The target is a bacterial exonuclease: MKYCAYLDIETTGLSPFTGKLTVIGLYIEEGNDNGIMQLVGDEISSSKLIQMMKNITMLYTYNGARFDLPFIKAKLNVDLTQYCRHKDLMYACWQRNLYGGLKGVERQLGIERKLPDVDGRIAIELWHNYKRYGHRDSLARLLKYNEEDVLNLREIRERLNI

The starting binder is a nanobody, numbered sequentially along its chain: QVQLVESGGGMVQPGGSLRLSCAASGFNLFFSRLSWVRRAPGKGPEWVSTIRPSLDIKDYADSVKGRFTISRDNAKNTLYLQMNSLKPEDTALYYCAKINVSKRKPKIYWGQGTQVTVSS

The two are predicted to dock like this:
Amino acid sequence: MKYCAYLDIETTGLSPFTGKLTVIGLYIEEGNDNGIMQLVGDEISSSKLIQMMKNITMLYTYNGARFDLPFIKAKLNVDLTQYCRHKDLMYACWQRNLYGGLKGVERQLGIERKLPDVDGRIAIELWHNYKRYGHRDSLARLLKYNEEDVLNLREIRERLNI
Amino acid sequence: QVQLVESGGGMVQPGGSLRLSCAASGFNLFFSRLSWVRRAPGKGPEWVSTIRPSLDIKDYADSVKGRFTISRDNAKNTLYLQMNSLKPEDTALYYCAKINVSKRKPKIYWGQGTQVTVSS
């Protein structure tokens, strides 16, 4: 079976030299065969990521060419473009005059969020609350935020008709 | 097309054990969110257990914690529910379910169910 996938990462910072991967999220789809996989914290490894990439032929991201893929390469020494084709939806959005980052593009395309109050800065706080204090609700909220990001990439692709 | 076929139900005395199976086809069980749900006579559906693909996270209803174990065999595309220390209250029709996570077509796919009867 050959799948399309939608990837988004969470980190403790923008630089892979000072930051860490906290979540690698993947929405995998072929028709009604779909699911979400997330690697979290110390479970993040090259071998598990490569296993998740099995049978994926096309990978979609938003700004992943500049952020997600280089971050993964820096931290795990895995070049995801060796496993599948990659299309960065940010450039497809720019070609259609859709600007303003992921959330801005979502609003312009009429894509709703269940967690509109969570952004990248709050996602970092949720991770730290989990790691420092064992707040499992903070982890659950972070995972729902990441889940929504990858599901919304699929919605963006649909709206762009690509 | 998504299909789920449960088996392994039957009659058992209190304190006994059963293992339910759910044979899945038309989707990859490896990255699927899967649940067991039961329906006792005269009652609505009751969630029993869920297994998530990430980290093999397993959750259980309080009424079955410590007695039931959800598991899966990805090579056989089969979900299991090991039920130990069965009580008469566990008598129900047991369904497996696949949760479609798509925002466009949120849907739960159900099997036909397998009957579990616990009585002395």
């Amino acid at each position: 079976m050959k799948y399309c996938a939608y990837l988004d990462i969470e980190t403790t910072g923008l630089s892979p030299f000072t930051g860490k991967l906290t979540v690698i999220g993947l929405y995998i789809e072929e028709g009604n065969d779909n699911g979400i996989m997330q690697l979290v914290g110390d479970e993040i490894s090259s071998s598990k990521l490569i296993q998740m990439m099995k049978n994926i032929t096309m990978l979609y991201t938003y700004n992943g060419a500049r952020f997600d893929l280089p971050f993964i390469k820096a931290k795990l020494n895995v070049d995801l473009t060796q496993y599948c084709r990659h299309k960065d939806l940010m450039y497809a959005c720019w070609q259609r005059n859709l600007y303003g980052g992921l959330k801005g593009v979502e609003r312009q395309l009429g894509i709703e969020r269940k967690l509109p109050d969570v952004d990248g800065r709050i996602a970092i706080e949720l991770w730290h609350n989990y790691k420092r204090y064992g707040h499992r609700d903070s982890l659950a909220r972070l995972l729902k935020y990441n889940e929504e990001d990858v599901l919304n990439l699929r919605e963006i692709r649909e709206r762009l008709n690509i | 097309q998504v299909q789920l076929v449960e088996s392994g139900g039957g009659m058992v005395q209190p304190g006994g054990s059963l293992r339910l199976s759910c044979a899945a086809s038309g989707f990859n069980l490896f990255f699927s969110r899967l649940s067991w749900v039961r329906r006792a006579p005269g009652k609505g559906p009751e969630w029993v257990s869920t297994i998530r693909p990430s980290l093999d996270i397993k959750d259980y209803a309080d009424s079955v914690k410590g007695r039931f174990t959800i598991s899966r065999d990805n090579a056989k595309n089969t979900l299991y529910l090991q039920m130990n220390s069965l009580k008469p209250e566990d008598t129900a029709l047991y369904y497996c379910a696949k949760i479609n996570v798509s925002k466009r077509k949120p849907k739960i796919y159900w099997g036909q169910g397998t009957q579990v009867t616990v009585s002395s």

All structures here, and all judgments of whether a change strengthens or weakens binding, are computed rather than measured.

## Design 1

Problem: What outcome would you predict for N28L/F31I/S102G/K103A on complex formation with the target?

Solution: Complex formation is predicted to be strongly disfavoured. In the starting binder, Phe31 lies against target residues including Tyr3, Ile28 and Met37. Binder Lys103 forms a salt bridge with target Glu148, hydrogen-bonds to Asn152 and the Glu112 backbone, and rests against Leu151 and Glu155. Alanine cannot supply those polar bonds, but the variant is not placed reliably enough to show its contacts. The starting sequence remains the template, the best design so far, on which the next replacements are made.

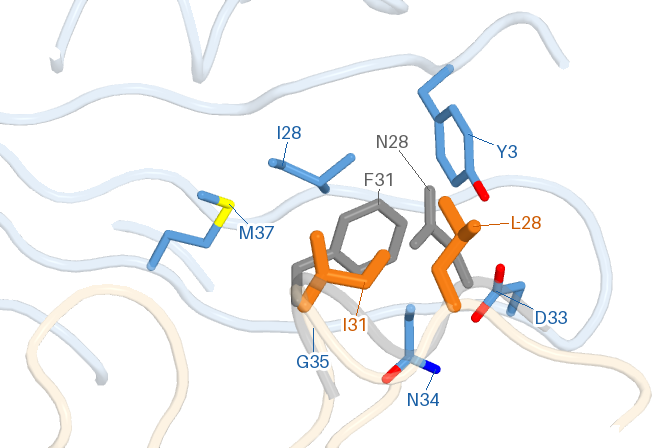
F31I and N28L near target Tyr3, Ile28, Asp33 and Met37, with old side chains gray, new ones orange and target residues blue. Dashes in these pictures mark polar contacts in a single prediction; the text counts only contacts that most of the models share.

## Design 2

Problem: What does N28L/F30Y/F31I/S102G do to the interaction with the target?

Solution: It is predicted to tighten the interaction. Binder Leu28 keeps the backbone hydrogen bond to target Asp33 and adds packing against Tyr3 and Asn55. Binder Tyr30 stays on target Met37, trading contact with Gln51 for hydrogen bonds to Asn55 and the Lys54 backbone, which its hydroxyl makes possible. The smaller Ile31 retains target Ile28 and Met37, while Gly102 only grazes target Leu151. Elsewhere, binder Lys98 gains a salt bridge to target Asp33, and binder Arg33 loses one to target Glu147.

No single replacement can take the credit, and all four enter the template. Three also appear in Design 1, which casts suspicion on K103A there.

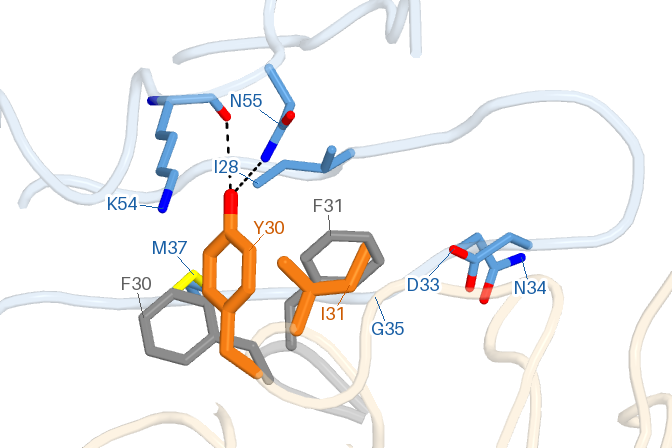
F31I and F30Y near target Ile28, Met37, Lys54 and Asn55.

## Design 3

Problem: Does the L29F/K103A variant improve binding to the target?

Solution: No, a large regression is predicted. Binder Ala103 retains only contact with target Glu155, losing the lysine's salt bridge and hydrogen bonds, and the nanobody shifts position. Binder residue 29 has no lasting target contact as either leucine or phenylalanine. The missing lysine is therefore the likelier cause, though an indirect effect of Phe29 on its loop is possible. The template is unchanged.

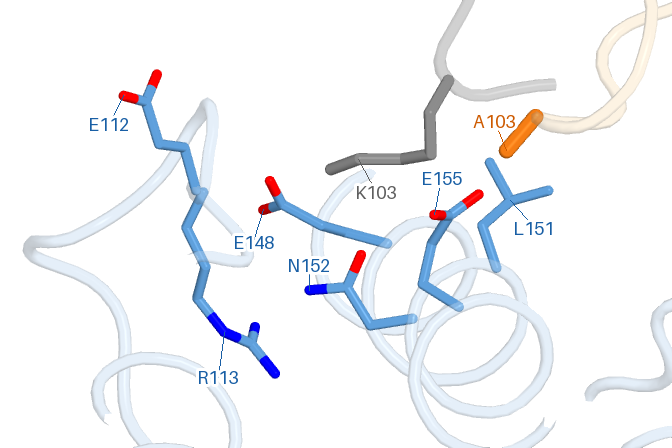
K103A among target Glu112, Glu148, Asn152 and Glu155.

## Design 4

Problem: In which direction does S54L/K105G push binding?

Solution: Upward, by prediction. Binder Ser54 hydrogen-bonds to the backbone of target Gln38, whereas Leu54 settles against target Met37, Leu39, Gln51 and Met52. Its neighbour Leu55 also gains contact with target Leu39 and Lys48. Covering this largely hydrophobic patch plausibly outweighs the lost hydrogen bond. Binder residue 105 makes no persistent contact before or after, though glycine could alter the loop's flexibility. Both replacements join the template.

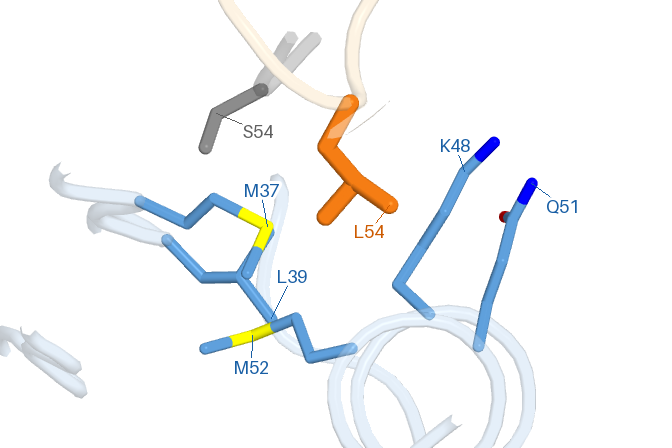
S54L near target Met37, Leu39, Gln51 and Met52, with the old binder overlaid on the new pose.

## Design 5

Problem: With L29V/I31F/L54T/K103P, does the binder become less sticky toward the target?

Solution: Yes, it is predicted to be less sticky. Binder Thr54 leaves the hydrophobic patch to hydrogen-bond with target Gln38, much as serine does. Binder Pro103 loses the lysine's polar bonds and merely brushes target Arg154 and Glu155. Binder Phe31 reaches target Met52, but this apparently does not compensate. The template stays.

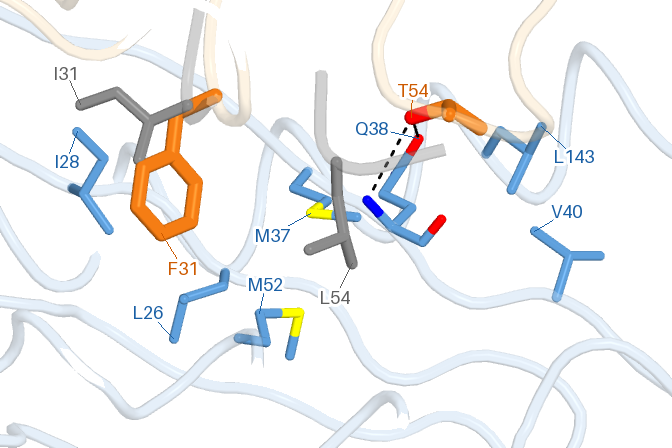
I31F and L54T near target Ile28, Met37, Gln38 and Met52.

## Design 6

Problem: How would you expect Y30F/P53A/L55G/K103A to affect complex formation?

Solution: Complex formation is predicted to be heavily disfavoured. The binder gives up the Tyr30 hydroxyl, the Lys103 charge and the Leu55 side chain, which in the template lies against target Leu39, Glu43 and Lys48. Each loss could matter, but no dependable arrangement of the complex emerges to distinguish them. Nothing is carried forward.

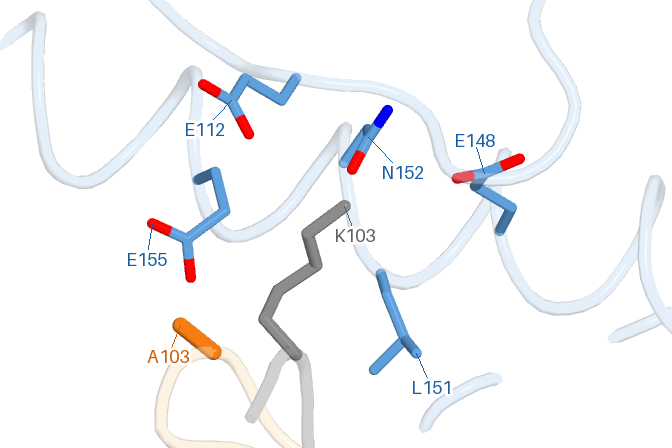
K103A beside target Glu112, Glu148, Leu151 and Asn152.

## Design 7

Problem: What does Y30E/I31Y/L54Q/V101L do to the interaction?

Solution: It is predicted to loosen the interaction greatly. In the template, binder Tyr30, Ile31 and Leu54 all touch target Met37, and binder Val101 fits against target Tyr27 and Ile36. Glutamate and glutamine probably suit the surface around Met37 poorly, and the larger residues at 31 and 101 may crowd it or its neighbours. The variant's placement is too uncertain to confirm this, and the template is retained.

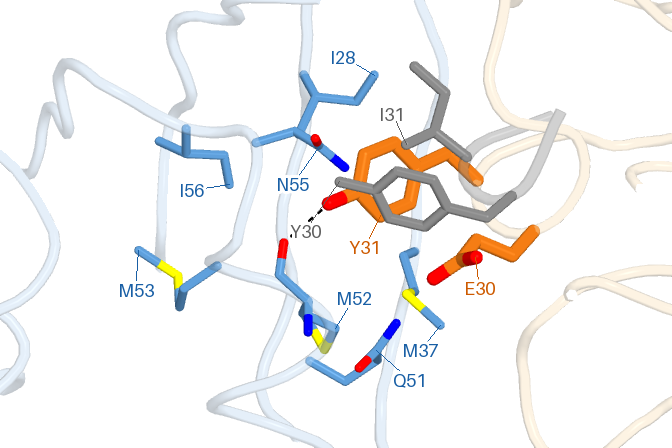
I31Y and Y30E near target Ile28, Met37, Met52 and Asn55.

## Design 8

Problem: Is the Y30F/L55G variant an improvement in binding?

Solution: No, it is a large predicted regression. Binder Phe30 still touches target Met37 but cannot hydrogen-bond to the Lys54 backbone. Binder Gly55 loses the packing against target Leu39, Glu43 and Lys48, and binder Leu54 also parts from Leu39. The decline comes with Lys103 intact, suggesting that the Tyr30 hydroxyl, the Leu55 side chain or both matter in their own right. The template keeps both.

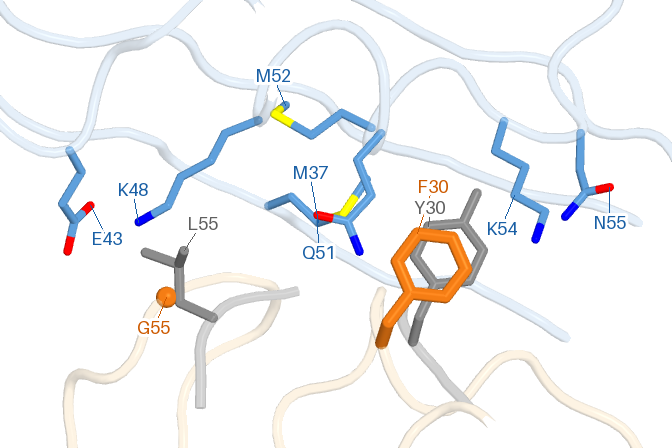
Y30F and L55G near target Met37, Glu43, Lys48 and Lys54.

## Design 9

Problem: Which way does L55G/I57T/G102S/K103A move binding?

Solution: Sharply downward, by prediction. Binder Gly55 has no stable target contact, and Ala103 only skims target Lys114 and Glu155. Binder positions 57 and 102 are marginal to the interface before and after, so losing Leu55 and Lys103 is the more plausible explanation. The template stands.

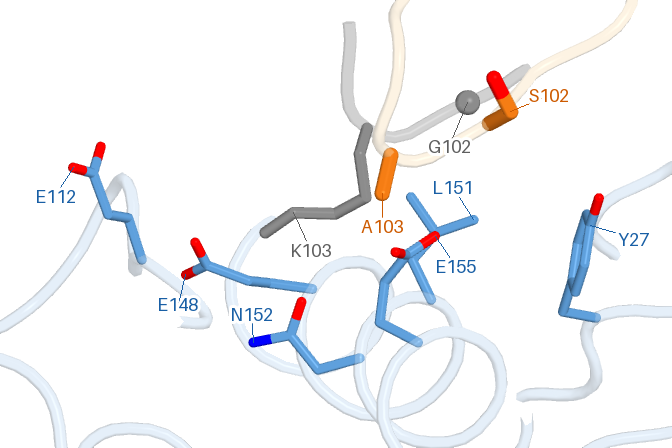
K103A and G102S near target Tyr27, Glu148, Asn152 and Glu155.

## Design 10

Problem: Does I31F/R33Y/P53S/K103P make the binder less sticky?

Solution: Yes, far less sticky in the prediction. In the template, binder Arg33 and Pro53 offer little direct contact, whereas Ile31 and Lys103 are well engaged. The variant has no trustworthy bound structure, so contacts cannot explain the result. Design 5 also carries I31F/K103P and suffers less, so that pair may not be the whole cause. None of these replacements is kept.

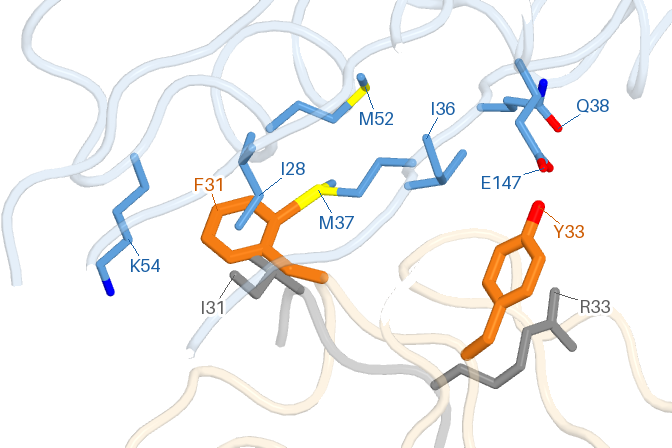
I31F and R33Y near target Ile28, Met37, Met52 and Glu147.

## Design 11

Problem: What do you predict for complex formation with P53A/L55G/K103A/P106D?

Solution: It is predicted to be strongly disfavoured. Binder Gly55 again loses its hold. Binder Ala103 makes a backbone hydrogen bond to target Lys114 but lacks the lysine's polar network. Binder Ala53 touches target Met37, and position 106 stays out of contact. New salt bridges from binder Arg33 and Arg104 to target Glu147 and Glu155, respectively, appear not to repay the losses. The template is unchanged.

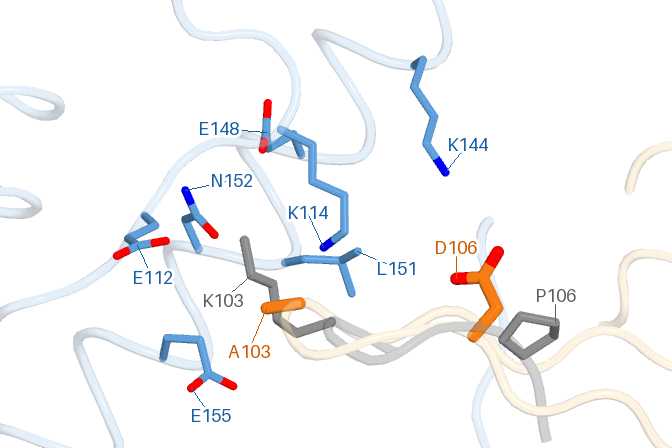
K103A and P106D near target Glu112, Lys114, Glu148 and Glu155.

## Design 12

Problem: What effect does P53G/L54V have on the interaction?

Solution: It loosens the modelled interaction considerably. Binder Val54 keeps target Met52 but loses Met37, Leu39 and Gln51, suggesting that a hydrophobic residue here also needs leucine's reach. Binder Gly53 loses only proline's faint contact with target Ile36 and Met37, although a more flexible loop could add to the cost. Neither replacement is adopted.

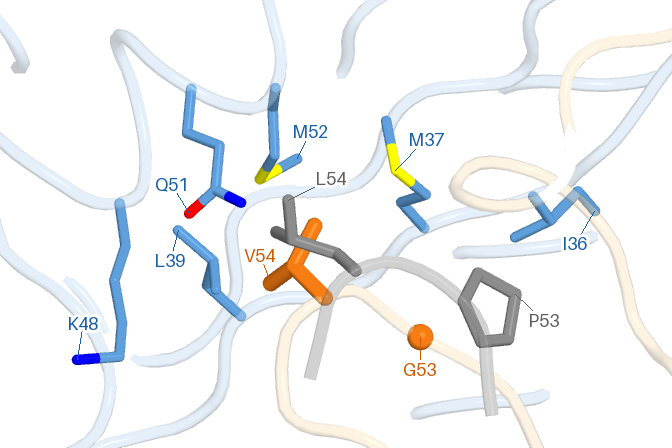
L54V and P53G near target Met37, Leu39, Gln51 and Met52.

## Design 13

Problem: Does Y30R/L54Y/G102N/Y109G represent an improvement in binding?

Solution: No, a major regression is predicted. Binder Arg30 preserves the hydrogen bond to the target Lys54 backbone but loses Met37, so that bond alone may not substitute for tyrosine. Binder Tyr54 touches target Met37 and Leu39 but no longer Gln51 or Met52. Binder positions 102 and 109 lose only glancing contacts. Poorer coverage of the hydrophobic patch is a reasonable inference, and the template stays.

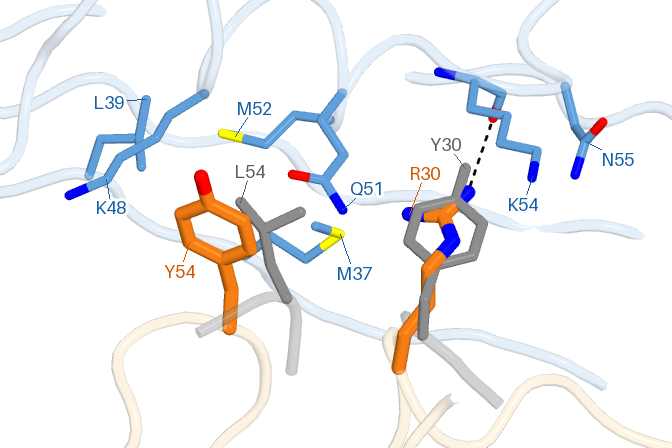
L54Y and Y30R near target Met37, Leu39, Met52 and Lys54.

## Design 14

Problem: In which direction does F27V/L28P/L54F/Y109L push binding?

Solution: Predicted binding goes steeply downward. Binder Pro28 loses the backbone hydrogen bond to target Asp33, consistent with proline's lack of an amide hydrogen, along with close packing against Tyr3 and Asn55. Binder Val27 still touches target Asp33, and position 109 loses little. Binder Phe54 keeps leucine's partners and adds target Lys48, but binder Tyr30, Ile31 and Leu55 all lose contacts. The proline, the bulkier ring or both may disturb the fit. The template is retained.

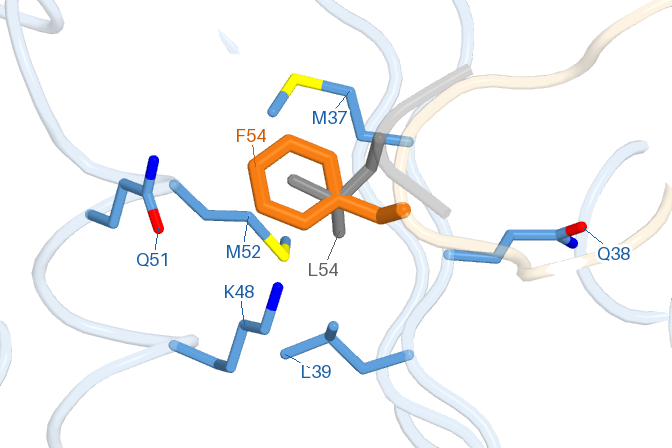
L54F near target Met37, Leu39, Lys48 and Met52, with the old binder overlaid on the new pose.

## Design 15

Problem: With L54Y/K98H, does the binder become less sticky toward the target?

Solution: Yes, it is expected to be much less sticky. In the template, binder Lys98 forms a salt bridge with target Asp33 and hydrogen-bonds to the Asn34 backbone. Histidine, shorter and mostly neutral, is unlikely to do both, and binder Tyr54 may fit its patch poorly. The variant cannot be positioned with confidence, so these remain inferences. Neither replacement is kept.

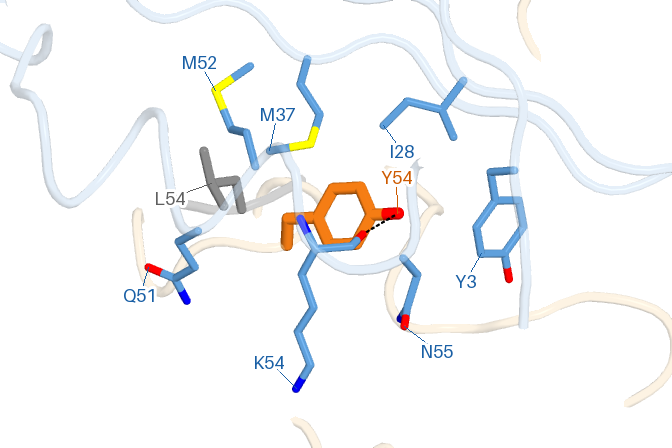
L54Y with target Met37, Gln51, Met52 and Asn55.

## Design 16

Problem: What outcome would you predict for F27A/Y30L/P53Y/K103Q on complex formation?

Solution: Complex formation is predicted to be greatly disfavoured. The binder loses the Phe27 ring beside target Asp33 and the Tyr30 hydroxyl, and gains bulk at position 53. Binder Gln103 could still form hydrogen bonds, but not a salt bridge with target Glu148. With no reliable structure for the variant, the cause stays unresolved. The template stands.

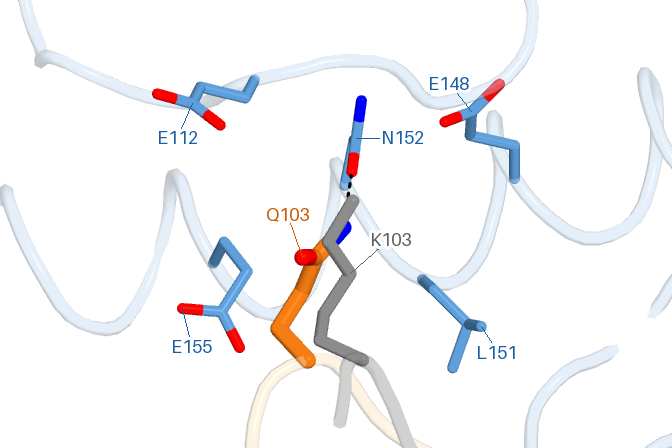
K103Q among target Glu112, Glu148, Asn152 and Glu155.

## Design 17

Problem: What does L28S/I31Y/P53I/N100Y do to the interaction?

Solution: It is predicted to loosen the interaction severely. Binder Tyr31 packs more widely than isoleucine and hydrogen-bonds to the backbones of target Met52 and Asn55. However, binder Ser28 keeps only its backbone bond to target Asp33, Tyr100 loses the bond to the target Asn32 backbone, and Ile53 makes no lasting contact. Binder Tyr30 also leaves target Met37 and Lys54 for the Gln51 backbone. The gains at position 31 seem outweighed by losses around it, and the template is unchanged.

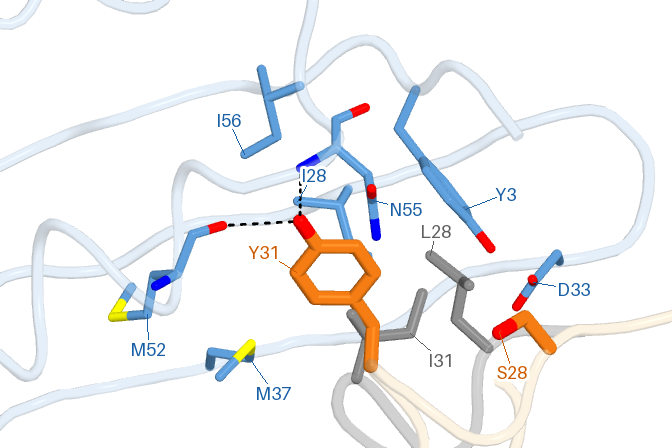
I31Y and L28S near target Tyr3, Asp33, Met37, Met52 and Asn55.

## What the target wants

The best design overall is Design 4, which carries N28L/F30Y/F31I/S54L/S102G/K105G and is predicted to bind far better than the start, with a confidently modelled interface.

Its sequence is: QVQLVESGGGMVQPGGSLRLSCAASGFLLYISRLSWVRRAPGKGPEWVSTIRPLLDIKDYADSVKGRFTISRDNAKNTLYLQMNSLKPEDTALYYCAKINVGKRGPKIYWGQGTQVTVSS

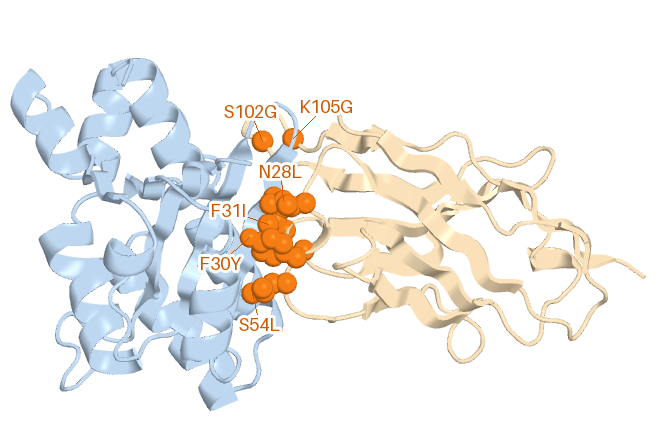
The final complex, with the target pale blue, the binder pale orange and side chains that differ from the start as orange spheres.

The predictions favour well-fitted hydrophobic side chains over the target surface around Ile28, Met37, Leu39 and Met52. On the binder, that means isoleucine at 31, leucine at 54 and 55, and tyrosine at 30, which combines packing with a hydrogen bond. Nearby, binder Leu28 covers target Tyr3, and binder Val101 lies against target Tyr27 and Ile36.

They also favour long, positive side chains facing the target's acidic residues: binder Lys103 at target Glu148, and binder Lys98 at target Asp33. Binder Phe27 and Asn100 add contacts along target Asn32 to Asn34.

The predictions discourage removing either lysine, trimming binder Leu55 to glycine, placing proline at 28, or making position 54 shorter, polar or aromatic. Because every design combines replacements, these preferences are inferred, and they are best supported at the repeatedly varied binder positions 54 and 103.